The target was a CdiI immunity protein domain-containing protein from an unclassified Lysobacter.

Target sequence: MNDIKYPHMRRELIDDLWALFEPTRAADKFALRSTALEHLIHFLYDDTSLGSDADAAIGWFLRSHAEAEAITVLVKSFDRFFSLYGLEPDSEGYFEPPEWLEVEGNGLLALSLLRDGASKGNGS

Starting binder sequence: MSDREYNLEFLRRNIEYYRSALEELERKFREGGEISDEEYEYLRDMDLDRIAQYTREYEELAAAQ

The predicted pose of the binder on its target:
């Protein structure tokens, strides 16, 4: 069932989550993470309404309330993290606090749900 | 605006966004010297791949009328 209206938006979300949360390796973790974070923030908060209302994307590029809830939980953990450390990484230490580990866990869960809902044949 | 037109506009906006991101990366690499050649190539290739992919998808969607 391919009932979502905006499959390109779904793929951008998946790609941004993957780039930030499942890096295979980075020659410089800070530069790669900082860039990936900037792209995901742009998608969540500027390009879409996911940062304020992920339920509105159900049927557009999210397939279920479970996917929307995972994004909402991720956004809430981002909001908490940003309130403590700001929006712009200033050093590798930015990605070390335990609050970042919470963001990572939520991001990986969201990515897992989106990939399962997007493809039977190994999305990517 | 139709779903198709909305998708085309999303693709156009993201092509522009990644082109701007690439320009900023080029400036940081040239001026700052804080990004190694290897890191620059990785990030540049990522932005170029996104631009190329979205450009191709734009062309395909525009032609699929």
């Amino acid at each position: 069932m391919n009932d979502i209206k905006y499959p390109h938006m779904r793929r951008e979300l998946i790609d941004d989550l993957w780039a930030l949360f499942e890096p295979t390796r980075a020659a410089d973790k800070f530069a790669l993470r900082s860039t990936a974070l900037e792209h995901l923030i742009h998608f969540l908060y500027d390009d879409t309404s996911l940062g304020s209302d992920a339920d509105a994307a159900i049927g557009w590029f999210l397939r279920s309330h479970a996917e929307a809830e995972a994004i909402t939980v991720l956004v809430k953990s981002f909001d908490r993290f940003f309130s403590l450390y700001g929006l712009e990484p200033d050093s590798e230490g930015y990605f070390e606090p335990p609050e970042w580990l919470e963001v990572e866990g939520n991001g990986l869960l969201a990515l897992s749900l989106l990939r399962d809902g997007a493809s039977k044949g190994n999305g990517s | 605006m139709s779903d198709r037109e909305y998708n085309l506009e999303f693709l156009r906006r993201n092509i522009e966004y990644y082109r701007s991101a690439l320009e900023e990366l080029e400036r940081k690499f040239r001026e700052g010297g804080e990004i190694s050649d290897e890191e620059y190539e990785y990030l540049r290739d990522m932005d170029l791949d996104r631009i190329a992919q979205y450009t191709r998808e734009y062309e395909e969607l525009a032609a699929a009328q």

The structures and binding effects described here may be plausible, but all were computed and none was measured.

## Variant 1: Glu39 to Ser

Changing Glu39 to Ser in the binder's second helix was predicted to be helpful, and this variant replaced the starting design as the reference. Neither side chain held a steady contact with the target, but the binder shifted. Its Asn14 gained a hydrogen bond to target His42, its Tyr17 another to the backbone of target Glu38, and its Ile35 met target Ala31, while its Asp3 lost hold of target Lys5 and Tyr6. Shedding a negative charge may have suited this acidic target, although any benefit appeared indirect.

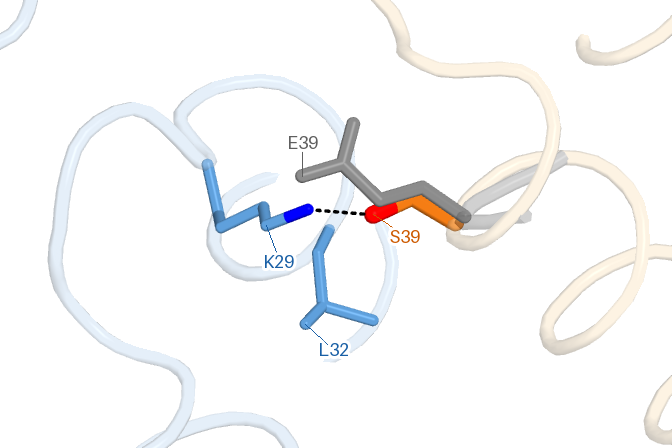
Glu39 to Ser near target Lys29 and Leu32, with the old binder laid onto the new pose, the old side chain gray, the new one orange and target residues blue. Only one of the repeated predictions is pictured each time, with dashes for its possible hydrogen bonds; the description keeps to bonds found in a majority of the models.

## Variant 2: Asp47 to His

Predicted affinity was higher when binder Asp47, in the second helix, became His. The aspartate had hydrogen-bonded to target His39, and the histidine kept that bond while also resting against the residue. The added ring contact, perhaps with the removal of another negative charge, could account for the gain. This variant became the reference.

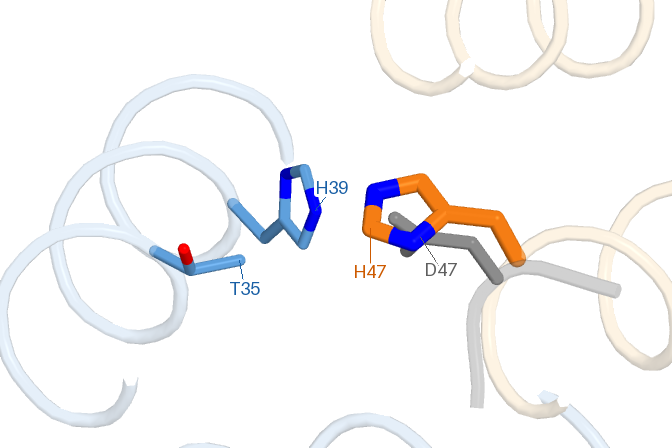
Asp47 to His, shown with target Thr35 and His39.

## Variant 3: Arg13 to Asn

The edit of Arg13 to Asn, in the first helix, ranked worse and was not kept. Neither residue engaged the target steadily, and binder Asn7 and Tyr18 gained hydrogen bonds to target Tyr6 and Glu12, so the contacts did not explain the decline. Arg13 had formed a salt bridge with target Asp47 in the starting design, however, and its charge may still have been useful nearby.

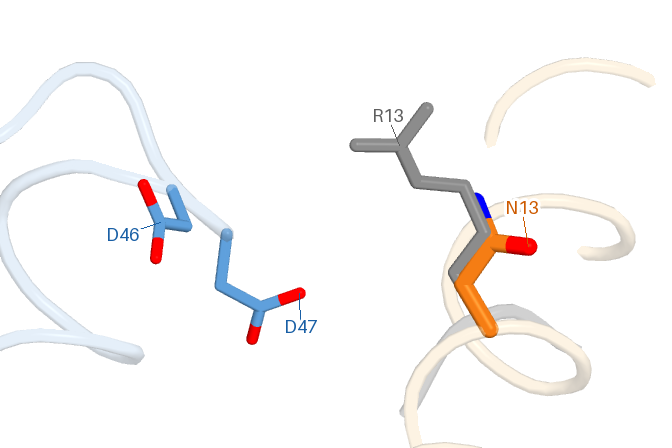
Arg13 to Asn, shown with target Asp46 and Asp47.

## Variant 4: Leu43 to His

Replacing Leu43 with His in the second helix was predicted to be very harmful, and the reference stood. The leucine had lain against target Leu32 and Thr35, whereas with histidine the binder could not be placed reliably on the target. A rigid, polar ring was probably a poor substitute for an aliphatic side chain on this largely nonpolar patch.

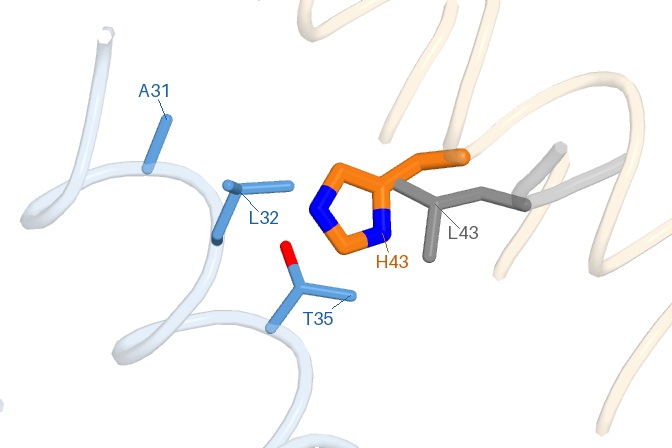
Leu43 to His, shown with target Ala31, Leu32 and Thr35.

## Variant 5: His47 to Tyr

With binder His47 changed to Tyr, the design ranked far worse, so histidine was retained. Tyrosine preserved both the hydrogen bond and the close contact with target His39. Elsewhere, binder Asn7 and Phe10 gained contacts, but the hydrogen bonds from binder Asn14 to target His42 and from the binder's Ser36 backbone to target Asp28 disappeared, as did the packing of binder Arg50 against target Glu12. The larger ring may have disturbed the seating of the helices.

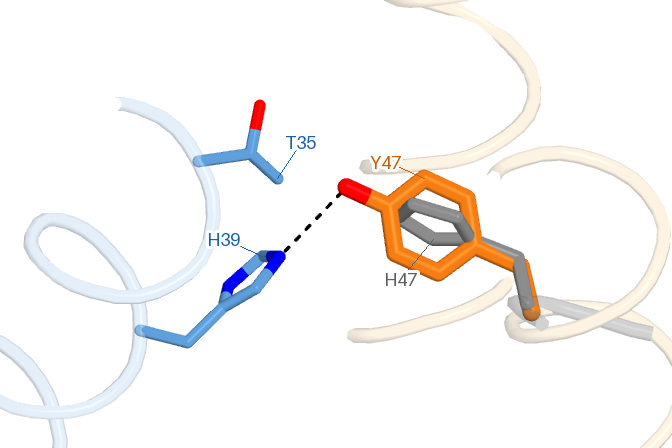
His47 to Tyr beside target Thr35 and His39, with the old binder laid onto the new pose.

## Variant 6: Tyr6 to His

Substituting His for the binder's Tyr6, in the first helix, was predicted to be harmless but brought no gain, and the reference was unchanged. Neither ring made a lasting contact in this pose, which probably explained the tolerance. A salt bridge from binder Arg13 to target Asp47 and a hydrogen bond from binder Tyr18 to target Glu12 appeared without improving the rank.

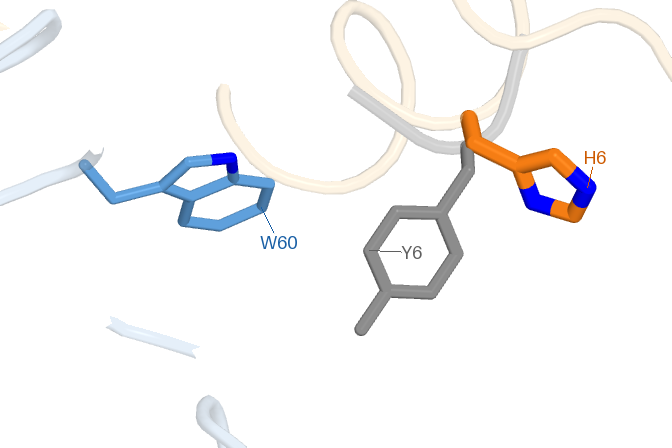
Binder Tyr6 to His, shown with target Trp60.

## Variant 7: Ile35 to Phe and Tyr42 to Phe

Predicted affinity was much lower when Ile35 to Phe, in the binder's loop, was combined with Tyr42 to Phe, in its second helix. Neither edit was kept. Ile35 had only grazed target Asp28 and Ala31, whereas Phe35 sat against Ala31. Phe42 met target Leu32 as the tyrosine had, and binder Arg13 gained its salt bridge to target Asp47. These contacts offered no reason for the loss, which could not be assigned to either edit.

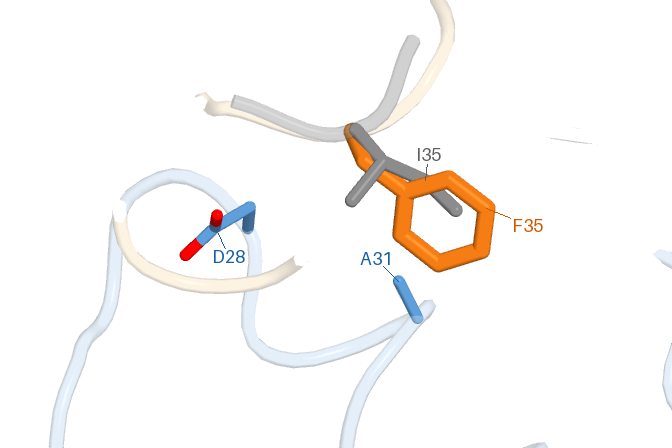
Ile35 to Phe, shown with target Asp28 and Ala31.

## Variant 8: Asn7 to Thr and Gln53 to Arg

Together, Asn7 to Thr in the first helix and Gln53 to Arg in the second ranked far better, and both passed into the new reference. Asn7 had merely brushed target Tyr6 and Trp60, while Thr7 settled against target His8. Gln53 had touched His8, but Arg53 lay along target Arg11, despite their like charges, and formed a salt bridge with target Asp15.

Binder Asp3 and Tyr6 also regained contact with target Tyr6, although binder Asn14, Arg50 and Tyr54 each gave up an interaction. The new salt bridge was a plausible source of the gain, but this variant alone could not separate the edits.

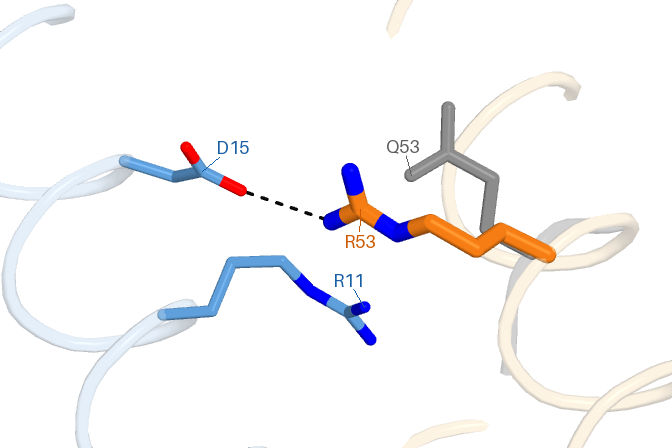
Gln53 to Arg beside target Arg11 and Asp15, with the old binder laid onto the new pose.

## Variant 9: Tyr54 to His

The design ranked about the same with Tyr54 changed to His in the second helix, and the edit was not adopted. Histidine kept the hydrogen bond to target Glu12 but not the tyrosine's packing against it, and binder Ile35 left target Ala31. The hydrogen bond may therefore have mattered more than ring size.

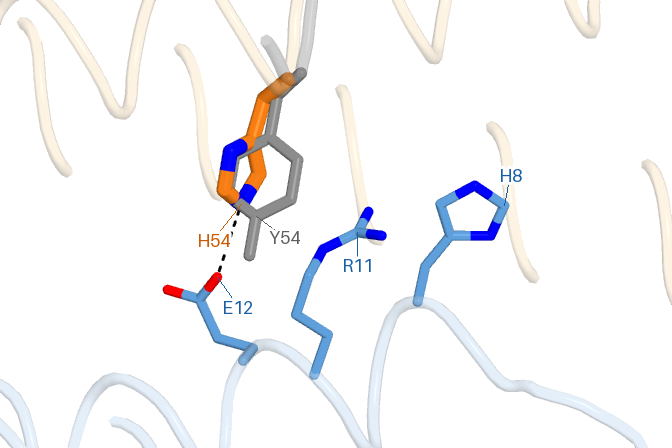
Tyr54 to His, shown with target His8, Arg11 and Glu12.

## Variant 10: Asp3 to Glu

Lengthening Asp3 to Glu, at the start of the first helix, left predicted affinity essentially unchanged, and the reference remained. Aspartate had touched target Tyr6 and hydrogen-bonded to it. Glutamate gave up the bond but reached both Tyr6 and the neighbouring Lys5, apparently an even trade at the edge of the interface.

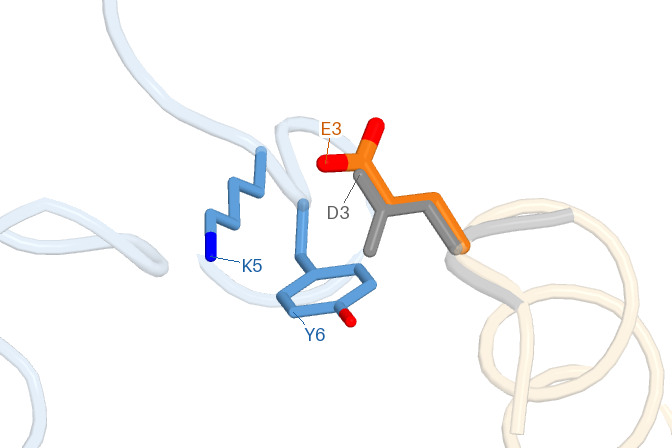
Asp3 to Glu, shown with target Lys5 and Tyr6.

## Variant 11: Tyr6 to His

Made on the current reference, the edit of binder Tyr6 to His was predicted to be harmful and was discarded. The tyrosine now rested against target Tyr6 and Met9, and the smaller, more polar histidine reached only Tyr6. The contrast with variant 6 suggested that the larger ring mattered once the pose brought it against the target.

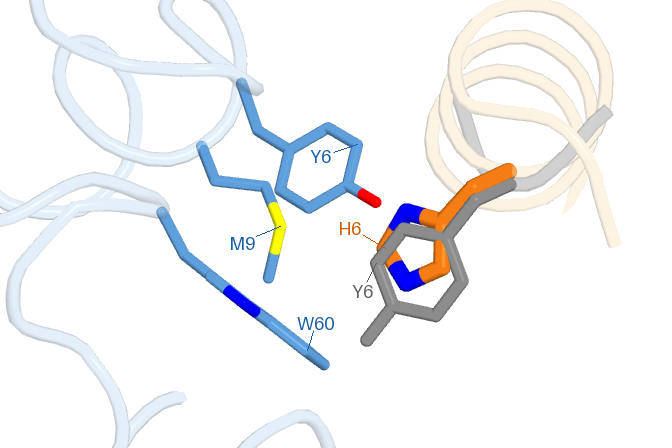
Binder Tyr6 to His, shown with target Tyr6, Met9 and Trp60.

## Variant 12: Ser36 to Thr

Changing Ser36 to Thr in the binder's loop was predicted to be neutral, so serine stayed. A backbone hydrogen bond to target Asp28 gave way to packing against the same residue. Either small polar side chain seemed acceptable here.

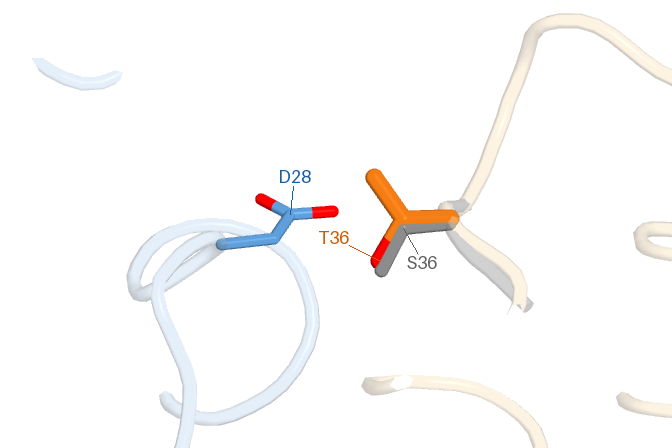
Ser36 to Thr, shown with target Asp28.

## Variant 13: Tyr6 to His and Asn14 to Lys

Pairing Tyr6 to His with Asn14 to Lys, both in the binder's first helix, gave much lower predicted affinity, and the reference was retained. His6 kept neither of the tyrosine's contacts with target Tyr6 and Met9. Lys14 exchanged the asparagine's hydrogen bond to target Asp47 for salt bridges with Asp47 and Glu12. Meanwhile binder Thr7 moved from target His8 to target Tyr6, which binder Asp3 released. The drop exceeded that for His6 alone, suggesting that lysine added to the cost in this pairing despite its complementary charge.

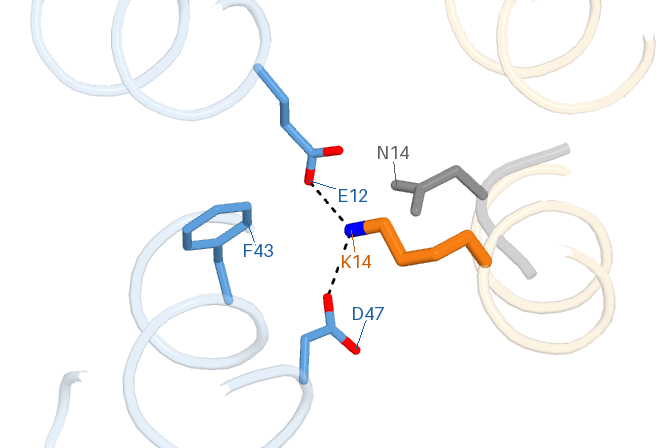
Asn14 to Lys, shown with target Glu12, Phe43 and Asp47.

## Variant 14: Tyr6 to His and Glu57 to Thr

The combination of binder Tyr6 to His and Glu57 to Thr, the latter late in the second helix, ranked far worse and was set aside. His6 touched target Tyr6 but lost Met9, while Thr57 stayed against target His8 without the glutamate's salt bridge to target Arg11. Binder Leu11, Ile35 and Ser39 also parted from target His8, Ala31 and Asp28, respectively. Weakening both helices together may have loosened the wider interface.

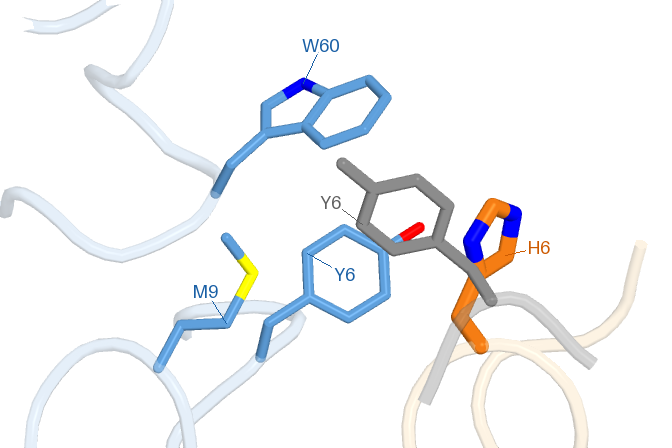
Binder Tyr6 to His, shown with target Tyr6, Met9 and Trp60.

## Variant 15: Arg53 to Gln

Returning binder Arg53 to Gln, with Thr7 left in place, was predicted to be very harmful, so arginine was kept. Glutamine went back to target His8, abandoning the contact with Arg11 and the salt bridge to Asp15. Binder Asp3 and Tyr6 lost target Tyr6, and contacts gained by binder Thr7, Asn14 and Arg50 did not compensate. This reversal isolated Arg53 as a major contributor to the gain in variant 8, probably through its salt bridge and the pose it supported.

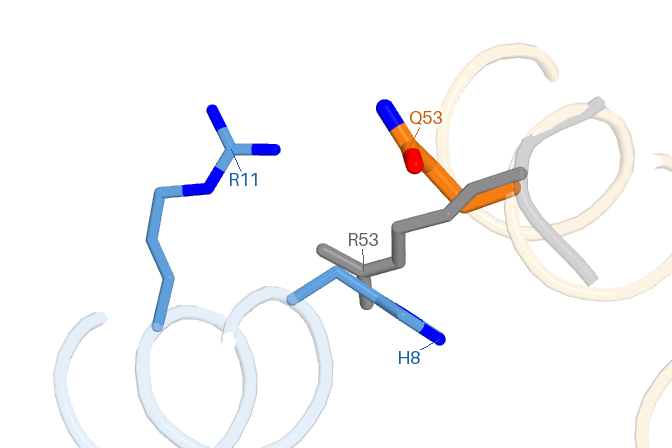
Arg53 to Gln beside target His8 and Arg11, with the old binder laid onto the new pose.

## Variant 16: Leu43 to Lys

Predicted affinity was lower with Lys in place of binder Leu43, and the edit was dropped. Lysine replaced the packing against target Leu32 and Thr35 with hydrogen bonds to Ser34 and Thr35. The binder shifted, making new contacts through its Met1 and Asp3 but drawing its Phe10 and Leu11 away from target His8. As with histidine, a polar side chain seemed unable to do the work of leucine.

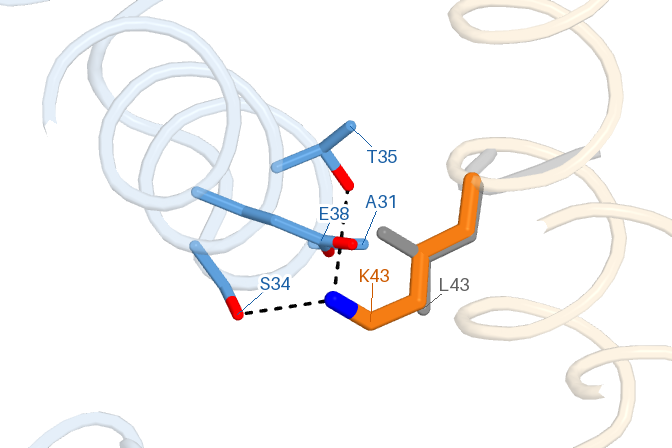
Leu43 to Lys beside target Ala31, Ser34, Thr35 and Glu38, with the old binder laid onto the new pose.

## Variant 17: Glu38 to Asp

Shortening the binder's Glu38 to Asp, in the second helix, made no appreciable difference to the rank, and the reference stood. This was consistent with an edit that preserved charge at a position where neither residue engaged the target steadily.

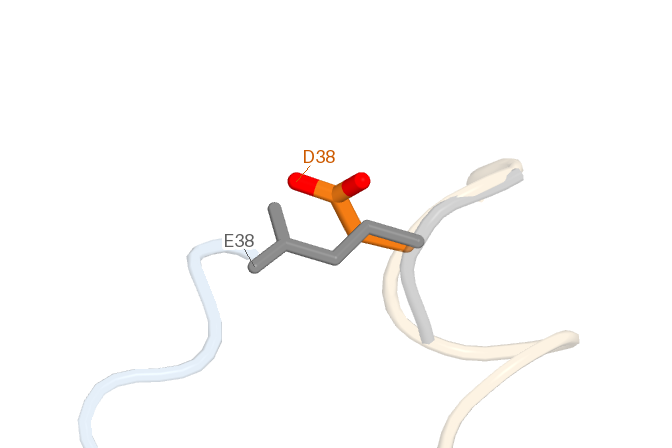
Binder Glu38 to Asp, with no target residue near enough to be drawn.

## Variant 18: Glu57 to Thr

On its own, the edit of binder Glu57 to Thr was predicted to be harmless, though without benefit, and it was not carried forward. Threonine kept the contact with target His8 and lost the salt bridge to target Arg11. Binder Arg50 gained packing against target Asp15, while binder Thr7 left His8. The salt bridge thus appeared dispensable while binder Tyr6 was present, although variant 14 suggested that the two edits were costly together.

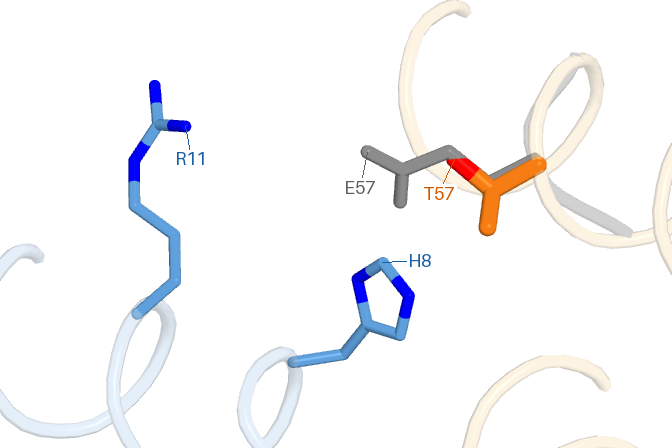
Glu57 to Thr, shown with target His8 and Arg11.

## What the predictions favored

The best design was variant 8, which carried Asn7 to Thr, Glu39 to Ser, Asp47 to His and Gln53 to Arg. It ranked far better than the starting design, and its interface was predicted with confidence.

Final binder sequence: MSDREYTLEFLRRNIEYYRSALEELERKFREGGEISDESYEYLRDMHLDRIARYTREYEELAAAQ

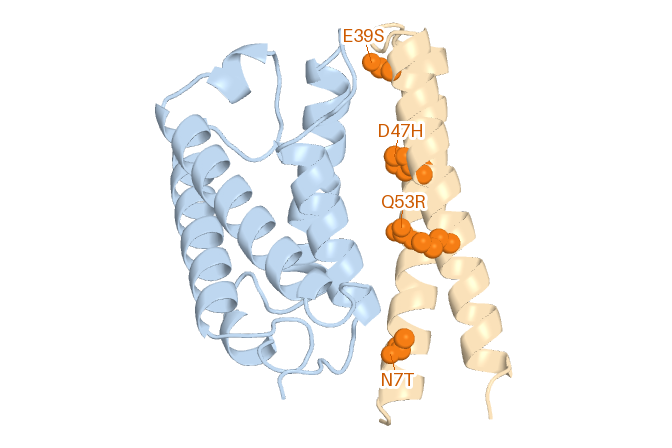
The final complex, with the target pale blue, the binder pale orange and side chains that differ from the start as orange spheres.

The predictions favored a binder that met the target's acidic residues with positive charges and hydrogen-bond donors. The clearest case was binder Arg53 opposite target Asp15. Binder Arg50 also paired with target Glu12 and Asp16, binder Tyr18 and Tyr54 hydrogen-bonded to Glu12, and binder Arg13 and Asn14 engaged target Asp47. At target His39, which binder Tyr17 also contacted, binder position 47 was best served by histidine rather than aspartate or the bulkier tyrosine.

Nonpolar contacts completed the modelled interface. The predictions favored leucine at binder position 43, against target Leu32 and Thr35, and tyrosine at position 6, against target Tyr6 and Met9. Binder Phe10 spanned target His8, Met9, Glu12, Phe43 and Asp47, but was never varied. Serine was preferred to glutamate at binder position 39, while positions 3, 36, 38, 54 and 57 tolerated the single edits tried.

The changes to avoid were polar replacements for binder Leu43, loss of arginine at 13 or 53, a smaller ring at 6 once it touched the target, and the paired phenylalanines at 35 and 42. Additional salt bridges or hydrogen bonds did not by themselves raise predicted affinity, particularly when established packing was lost alongside them.